# Designing a minibinder against a Parabacteroides DUF1835 protein

A tyrosine on one helix marks this site on the DUF1835 domain-containing protein from Parabacteroides, offering both an aromatic ring and a hydroxyl group. The starting design, a 64-residue minibinder, laid its strands against that helix and its own helix against a neighbouring surface. Nothing here was made or assayed: structures and binding effects alike are predictions.

Target sequence: MDKTLHIASEPSGIGTIKLFFKRSGINDKVLVFENTLKHASLSPIKDLNNEGLKKRSQSLEKLIGKHHFPDSHLITLQDFIKYDFDKYDNIVVWHGNDVDGRLFFYMACSLIKGQLYEADTTEIKVLFPHLEQNPFILPLACCSIDNIAVLYDKIKHISDDQKKEYALLWEKWSQSDAPIRIINKENAIQEVEEDYFDESILSNCTNEFRNVARVIGETLYDSNFLIGDSFLHIRVIDLIARKKLSAQENEKFTQEIATSNLSDKNKIVINGVNVTELRFFSIKKL

Starting binder: MIVRILNEQLGLIEDEEQKEEIMEKIEEIRKEAEEKGKDAAILKLTEKDGKYTLDVVELFEPRQ

A model of the two together, with the target as the first chain:
């Protein structure tokens, strides 16, 4: 029996695949190479030695914050670049058509030398007739176990010509040092400025305090889940600092806030309000 | 129906049994929300003393 490896960049997507495999008696190896390629400078990724690692880390920390930036994102990129894929007869790349999904797939086509297969979320577009968004975007992390079952049956080989074209796209996009990347209305990856989503955040605020987690959740929903909640958190903090928003502590979390105020050396406090975690505060327009 | 987890740290969960339980809970929430005609769900994963819990932040109605 051929030895097959399944890879993706999203822990929740891999979690759903593992659950499907267990339920179906599939024993194939599954690995996640977690990353967030829609955010921050990509040019350091080609040289994830000490200097490249430091540059990528600094770029991410600025945009998504120290509290949200697990070291695993850098370790898994190093692991991916160095991984011995030749141990497997078949490599299947599971990906969405969002920025993270596309860029991970391009990188895989560039770095993995052997034959590749893909499980592409666009193959299940027909299961979403009520979501005729333009363009249609479905991240792997958003797939149900039933969606994964259908994707599994649609795994397809990537031709040498396609692999070469995708590798050229990785060469192009690995040079991007923009703060964020989106999918535009022409279904293309587009670099945008750091404040691109600020007006969307503000549009979900009112003159009454609302839990910041709800505001961020609504902003994610409005963006079709194409931006990170950690990034939006940092933008909210900036908007408070710029007096576009006001913050107020959530009474439900008084004990946790008090502990954070006393002991968390990396806490973020602005105008007397601890904004370190989404559960700690509410916001309103000024 | 789309489910998104705020501040997702599923990759940090070392206990495979606990991770699997969380994934099963996500599928339960998705099915229940679909039965109620919801378009999307925002969830939050919270860690306390090595135990992870999953809470529903918001359920979205289909867009107009």

Each mutant was built on the running best and compared with it. Edited residues always belong to the binder.

## 1. Glu8→Asp

Glu8→Asp was predicted to be harmless, and the starting design remained the running best. The shorter loop residue still hydrogen-bonded to target Ser12, although it no longer reached that residue's backbone.

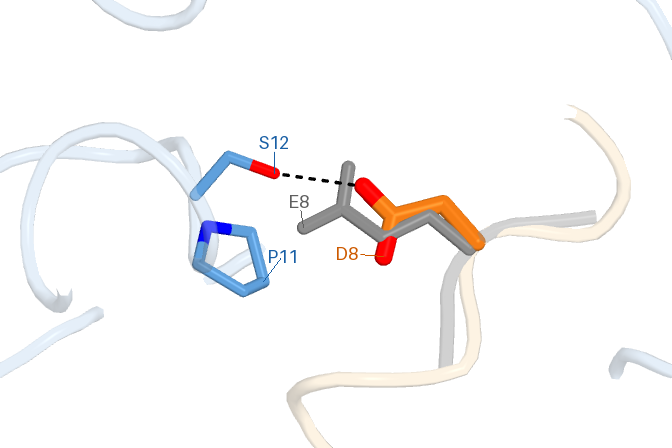
Glu8→Asp, with the old side chain in gray, the new one in orange, and target Pro11 and Ser12 in blue. Each close-up shows one of several predicted models, with close polar atoms joined by dashes; a bond that most other predictions lack is treated as absent in the text.

## 2. Arg30→Met, Glu58→Asp, Phe60→Ile

Arg30→Met, Glu58→Asp and Phe60→Ile together lowered predicted affinity and were dropped. On the binder's helix, methionine could not replace arginine's hydrogen bond to the backbone of target Cys142. On the third strand, Ile60 touched target Tyr221 but lost Glu218, while Asp58 gained a salt bridge to target Arg214. The losses may have outweighed that gain.

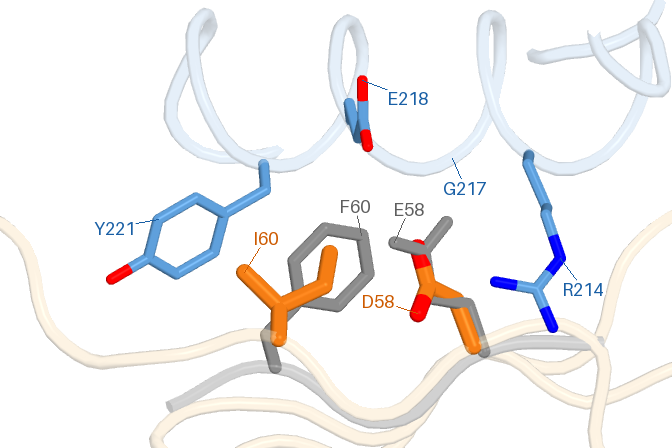
Phe60→Ile and Glu58→Asp beside target Arg214, Glu218 and Tyr221.

## 3. Arg4→Ile, Met23→Thr, Glu61→Val

Arg4→Ile, Met23→Thr and Glu61→Val were predicted to be severely damaging as a set and were discarded. Ile4, on the first strand, met target Gly217 and Leu220 but gave up arginine's hydrogen bonds to the target backbone. Helical Thr23 exchanged target Ser12 and Thr16 for Leu19. Target Tyr221 lost its hydrogen bonds to binder Asp39 and the backbone of loop position 61. Any of these changes could have contributed.

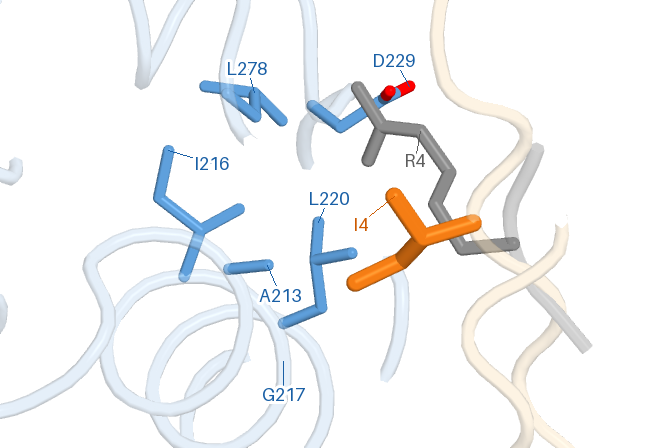
Arg4→Ile near target Gly217, Leu220 and Asp229, with the old binder laid onto the new pose.

## 4. Ile2→Val, Glu20→Asp, Glu61→Lys

Combining Ile2→Val, Glu20→Asp and Glu61→Lys was predicted to destabilize the complex greatly, so none was kept. Val2 still touched target Cys142 and Phe225, and Asp20 still paired with target Lys22. However, the binder shifted, and both position 61 and Asp39 lost their hydrogen bonds to target Tyr221. Lys61 was the likeliest cause, though it was not isolated.

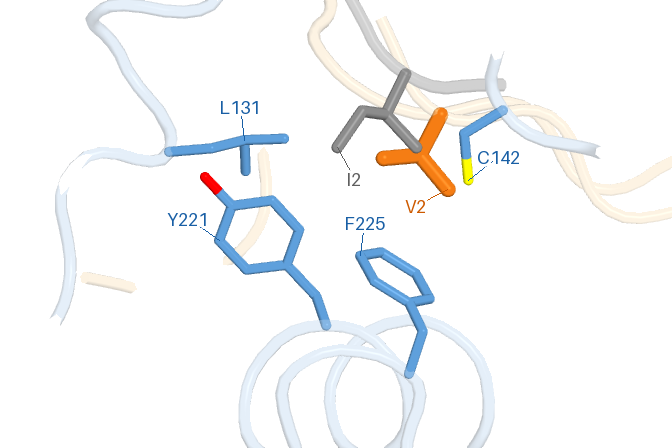
Ile2→Val among target Leu131, Cys142, Tyr221 and Phe225.

## 5. Gly11→Leu

Gly11→Leu was predicted to be advantageous and became the running best. Glycine had only grazed the target, whereas leucine rested against target Pro11 and Ser12, taking over from binder Leu10. Its loop neighbour Leu12 also reached target Pro11 and Glu34. Better nonpolar cover of the proline ring plausibly explained the gain.

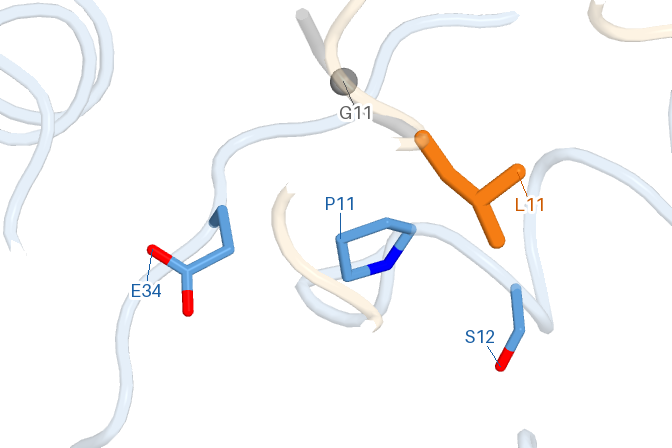
Gly11→Leu beside target Pro11, Ser12 and Glu34.

## 6. Glu8→Asp, Lys44→Ala, Phe60→Asp

The mutant with Glu8→Asp, Lys44→Ala and Phe60→Asp was disfavored by the calculation and set aside. Asp8 had been tolerated earlier, and Lys44 on the second strand had scarcely reached the target. Suspicion therefore fell on Asp60, which lost the ring's packing against target Glu218 and Tyr221 and brought negative charge toward an acidic patch. Hydrogen bonds to that tyrosine also disappeared.

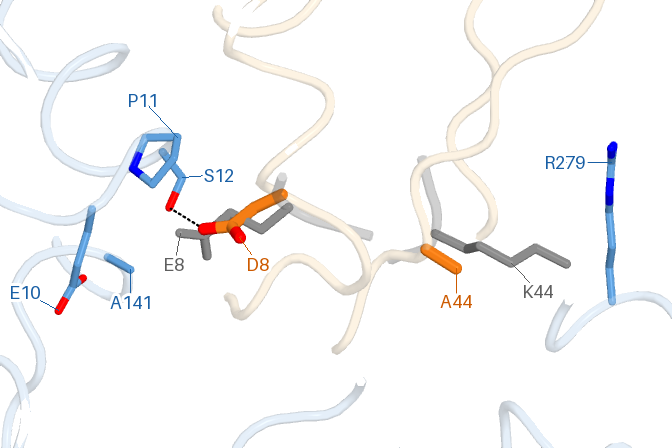
Glu8→Asp and Lys44→Ala with target Pro11, Ser12 and Arg279.

## 7. Lys48→Phe

Lys48→Phe left predicted affinity about the same and was not adopted. This second-strand position gave up a salt bridge to target Glu256 for a glancing contact with Arg279, suggesting that the bridge was worth little.

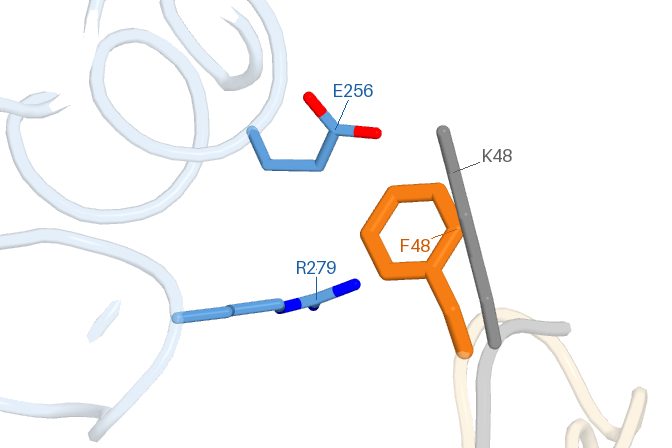
Lys48→Phe near target Glu256 and Arg279.

## 8. Arg4→Tyr, Lys48→Phe, Glu58→Asn

Arg4→Tyr, Lys48→Phe and Glu58→Asn were jointly predicted to stabilize the complex, and all were carried forward. Arg4 had by now only leaned on target Phe225. Tyr4 kept that contact, added target Leu220, and hydrogen-bonded to the side chain and backbone of target Asp229. Asn58 removed a negative charge beside target Glu218 and bonded to the backbone of Arg214, while Phe48 lay against target Glu256 and Thr259. Since Phe48 alone had made no difference, the other edits probably mattered more.

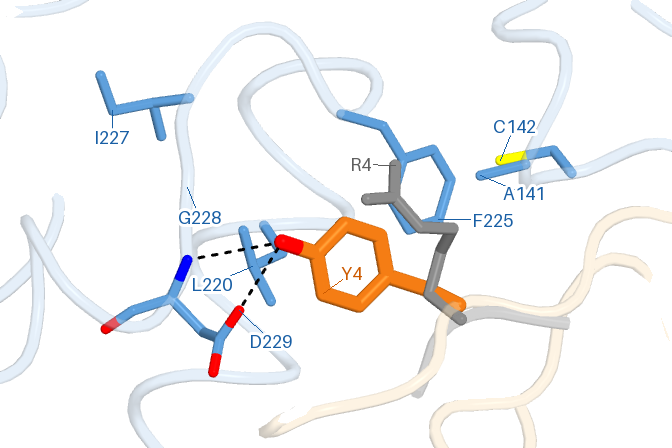
Arg4→Tyr among target Leu220, Phe225 and Asp229.

## 9. Glu20→Leu, Phe48→Gln, Asn58→Asp

Glu20→Leu, Phe48→Gln and Asn58→Asp were predicted to be tolerated, leaving the running best unchanged. On the helix, Leu20 traded a salt bridge with target Lys22 for broader packing across Lys18, Leu19 and Lys22. Gln48 hydrogen-bonded to target Arg279, and Asp58 paired with target Arg214 but sat near the like-charged Glu218. Gains and losses may have cancelled.

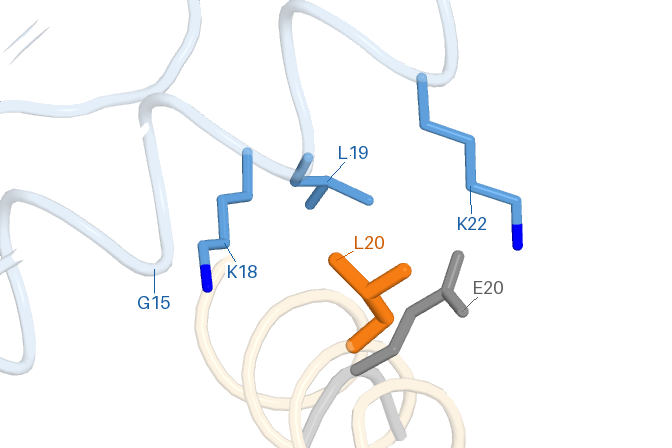
Glu20→Leu beside target Lys18, Leu19 and Lys22.

## 10. Ile2→Gln

Ile2→Gln was neutral in the calculation and was not kept. Glutamine preserved this first-strand position's contacts with target Cys142 and Phe225 and added Leu138, so a strictly nonpolar side chain seemed unnecessary.

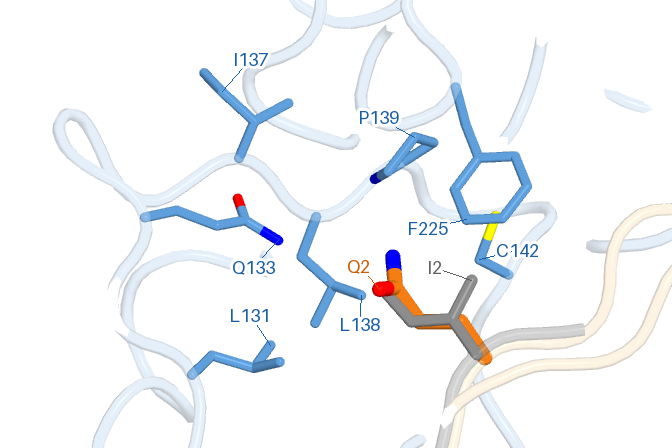
Ile2→Gln among target Leu138, Cys142 and Phe225.

## 11. Ile26→Lys, Glu28→Arg, Lys44→Glu

With Ile26→Lys, Glu28→Arg and Lys44→Glu, predicted affinity was higher, and this mutant became the running best. Ile26 had made no lasting contact, but the longer lysine reached from the helix to hydrogen-bond with target Thr16 and the backbone of Cys143. Binder Val3 also gained a backbone hydrogen bond to target Cys142, and binder Arg30 a salt bridge to target Asp146. Arg28 stayed clear of the target and Glu44 only brushed it, making Lys26 the probable but unproven source of the gain.

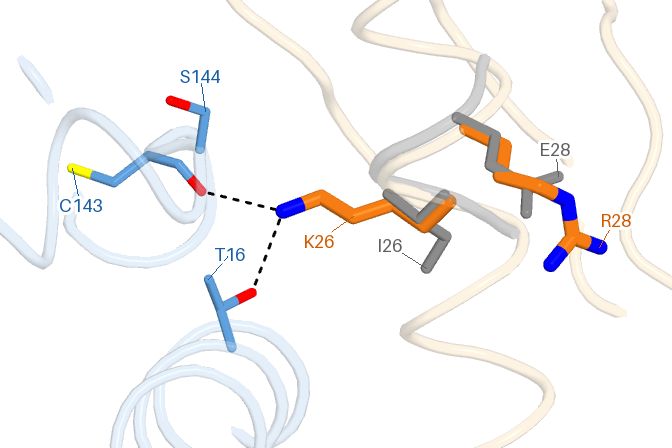
Ile26→Lys and Glu28→Arg with target Thr16, Cys143 and Ser144.

## 12. Phe48→Ser

Phe48→Ser was predicted to be harmless, and the running best stood. Serine surrendered the ring's packing against target Gln255, Glu256 and Thr259, which apparently contributed little.

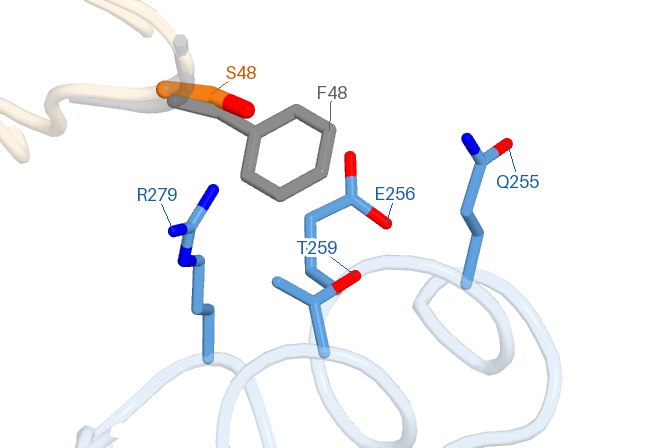
Phe48→Ser near target Gln255, Glu256, Thr259 and Arg279.

## 13. Glu20→Gln, Lys26→His, Ile42→His

Glu20→Gln, Lys26→His and Ile42→His gave much lower predicted affinity and were rejected. Gln20 replaced the salt bridge to target Lys22 with a hydrogen bond, probably a minor change given that leucine had been tolerated. His26 lost lysine's hydrogen bonds, and His42, on the second strand, kept target Gly217 but lost Phe225. The binder shifted, and its Tyr4 no longer bonded to target Asp229. Either histidine, or both, could have been responsible.

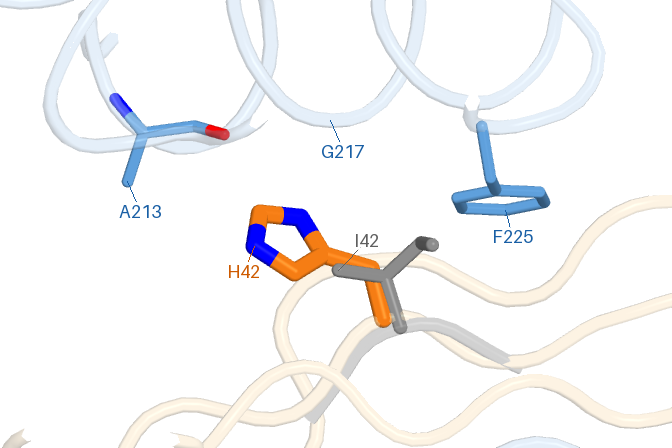
Ile42→His beside target Ala213, Gly217 and Phe225.

## 14. Asp39→Glu, Phe48→Asp, Glu61→Asp

Asp39→Glu, Phe48→Asp and Glu61→Asp were predicted to be tolerated but were not adopted. Glu39, on the second strand, and the backbone of Asp61 both preserved hydrogen bonds to target Tyr221. Asp48 formed a salt bridge with target Arg279 while approaching the like-charged Glu256.

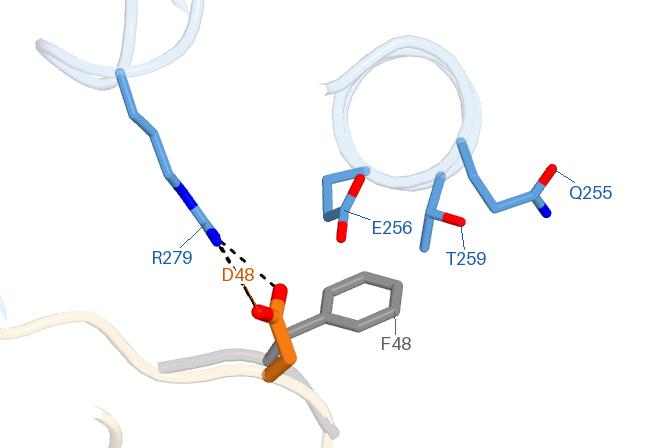
Phe48→Asp near target Glu256 and Arg279.

## The best design

Mutant 11 was the best overall, with predicted binding far better than the start. It carried Arg4→Tyr, Gly11→Leu, Ile26→Lys, Glu28→Arg, Lys44→Glu, Lys48→Phe and Glu58→Asn, and its interface was modelled with confidence.

Final binder: MIVYILNEQLLLIEDEEQKEEIMEKKERIRKEAEEKGKDAAILELTEFDGKYTLDVVNLFEPRQ

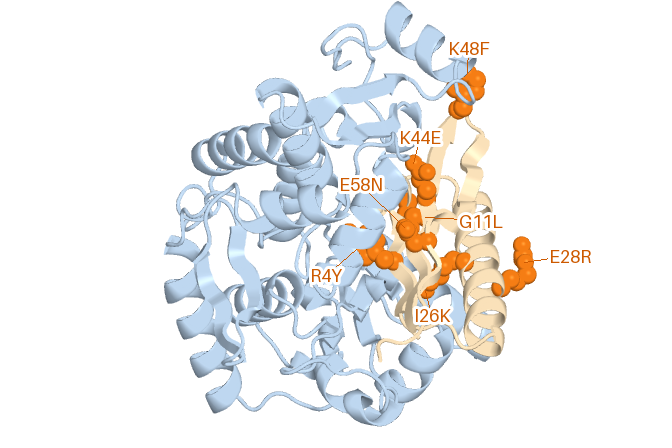
The final complex, with the target in pale blue, the binder in pale orange, and side chains that differ from the start as orange spheres.

## What this target wants

The predictions favor leucine at binder position 11 against target Pro11 and Ser12, the only gain traced to a single edit. On the evidence of combined edits, they also favor tyrosine at 4, spanning target Phe225 and Asp229, and a long hydrogen-bond donor such as lysine at 26. Along the target helix bearing Tyr221, they favor nonpolar isoleucine at 42, an aromatic ring at 60, and acidic residues at 39 and 61.

Binder position 48 accepted very different side chains, and positions 2, 8, 20 and 58 allowed some variation. The changes to avoid, each seen only in combination, are histidine at 26 or 42, loss of the ring at 60, and valine or lysine at 61. Every mutant that broke the hydrogen bond from binder position 39 to target Tyr221 was predicted to bind more weakly.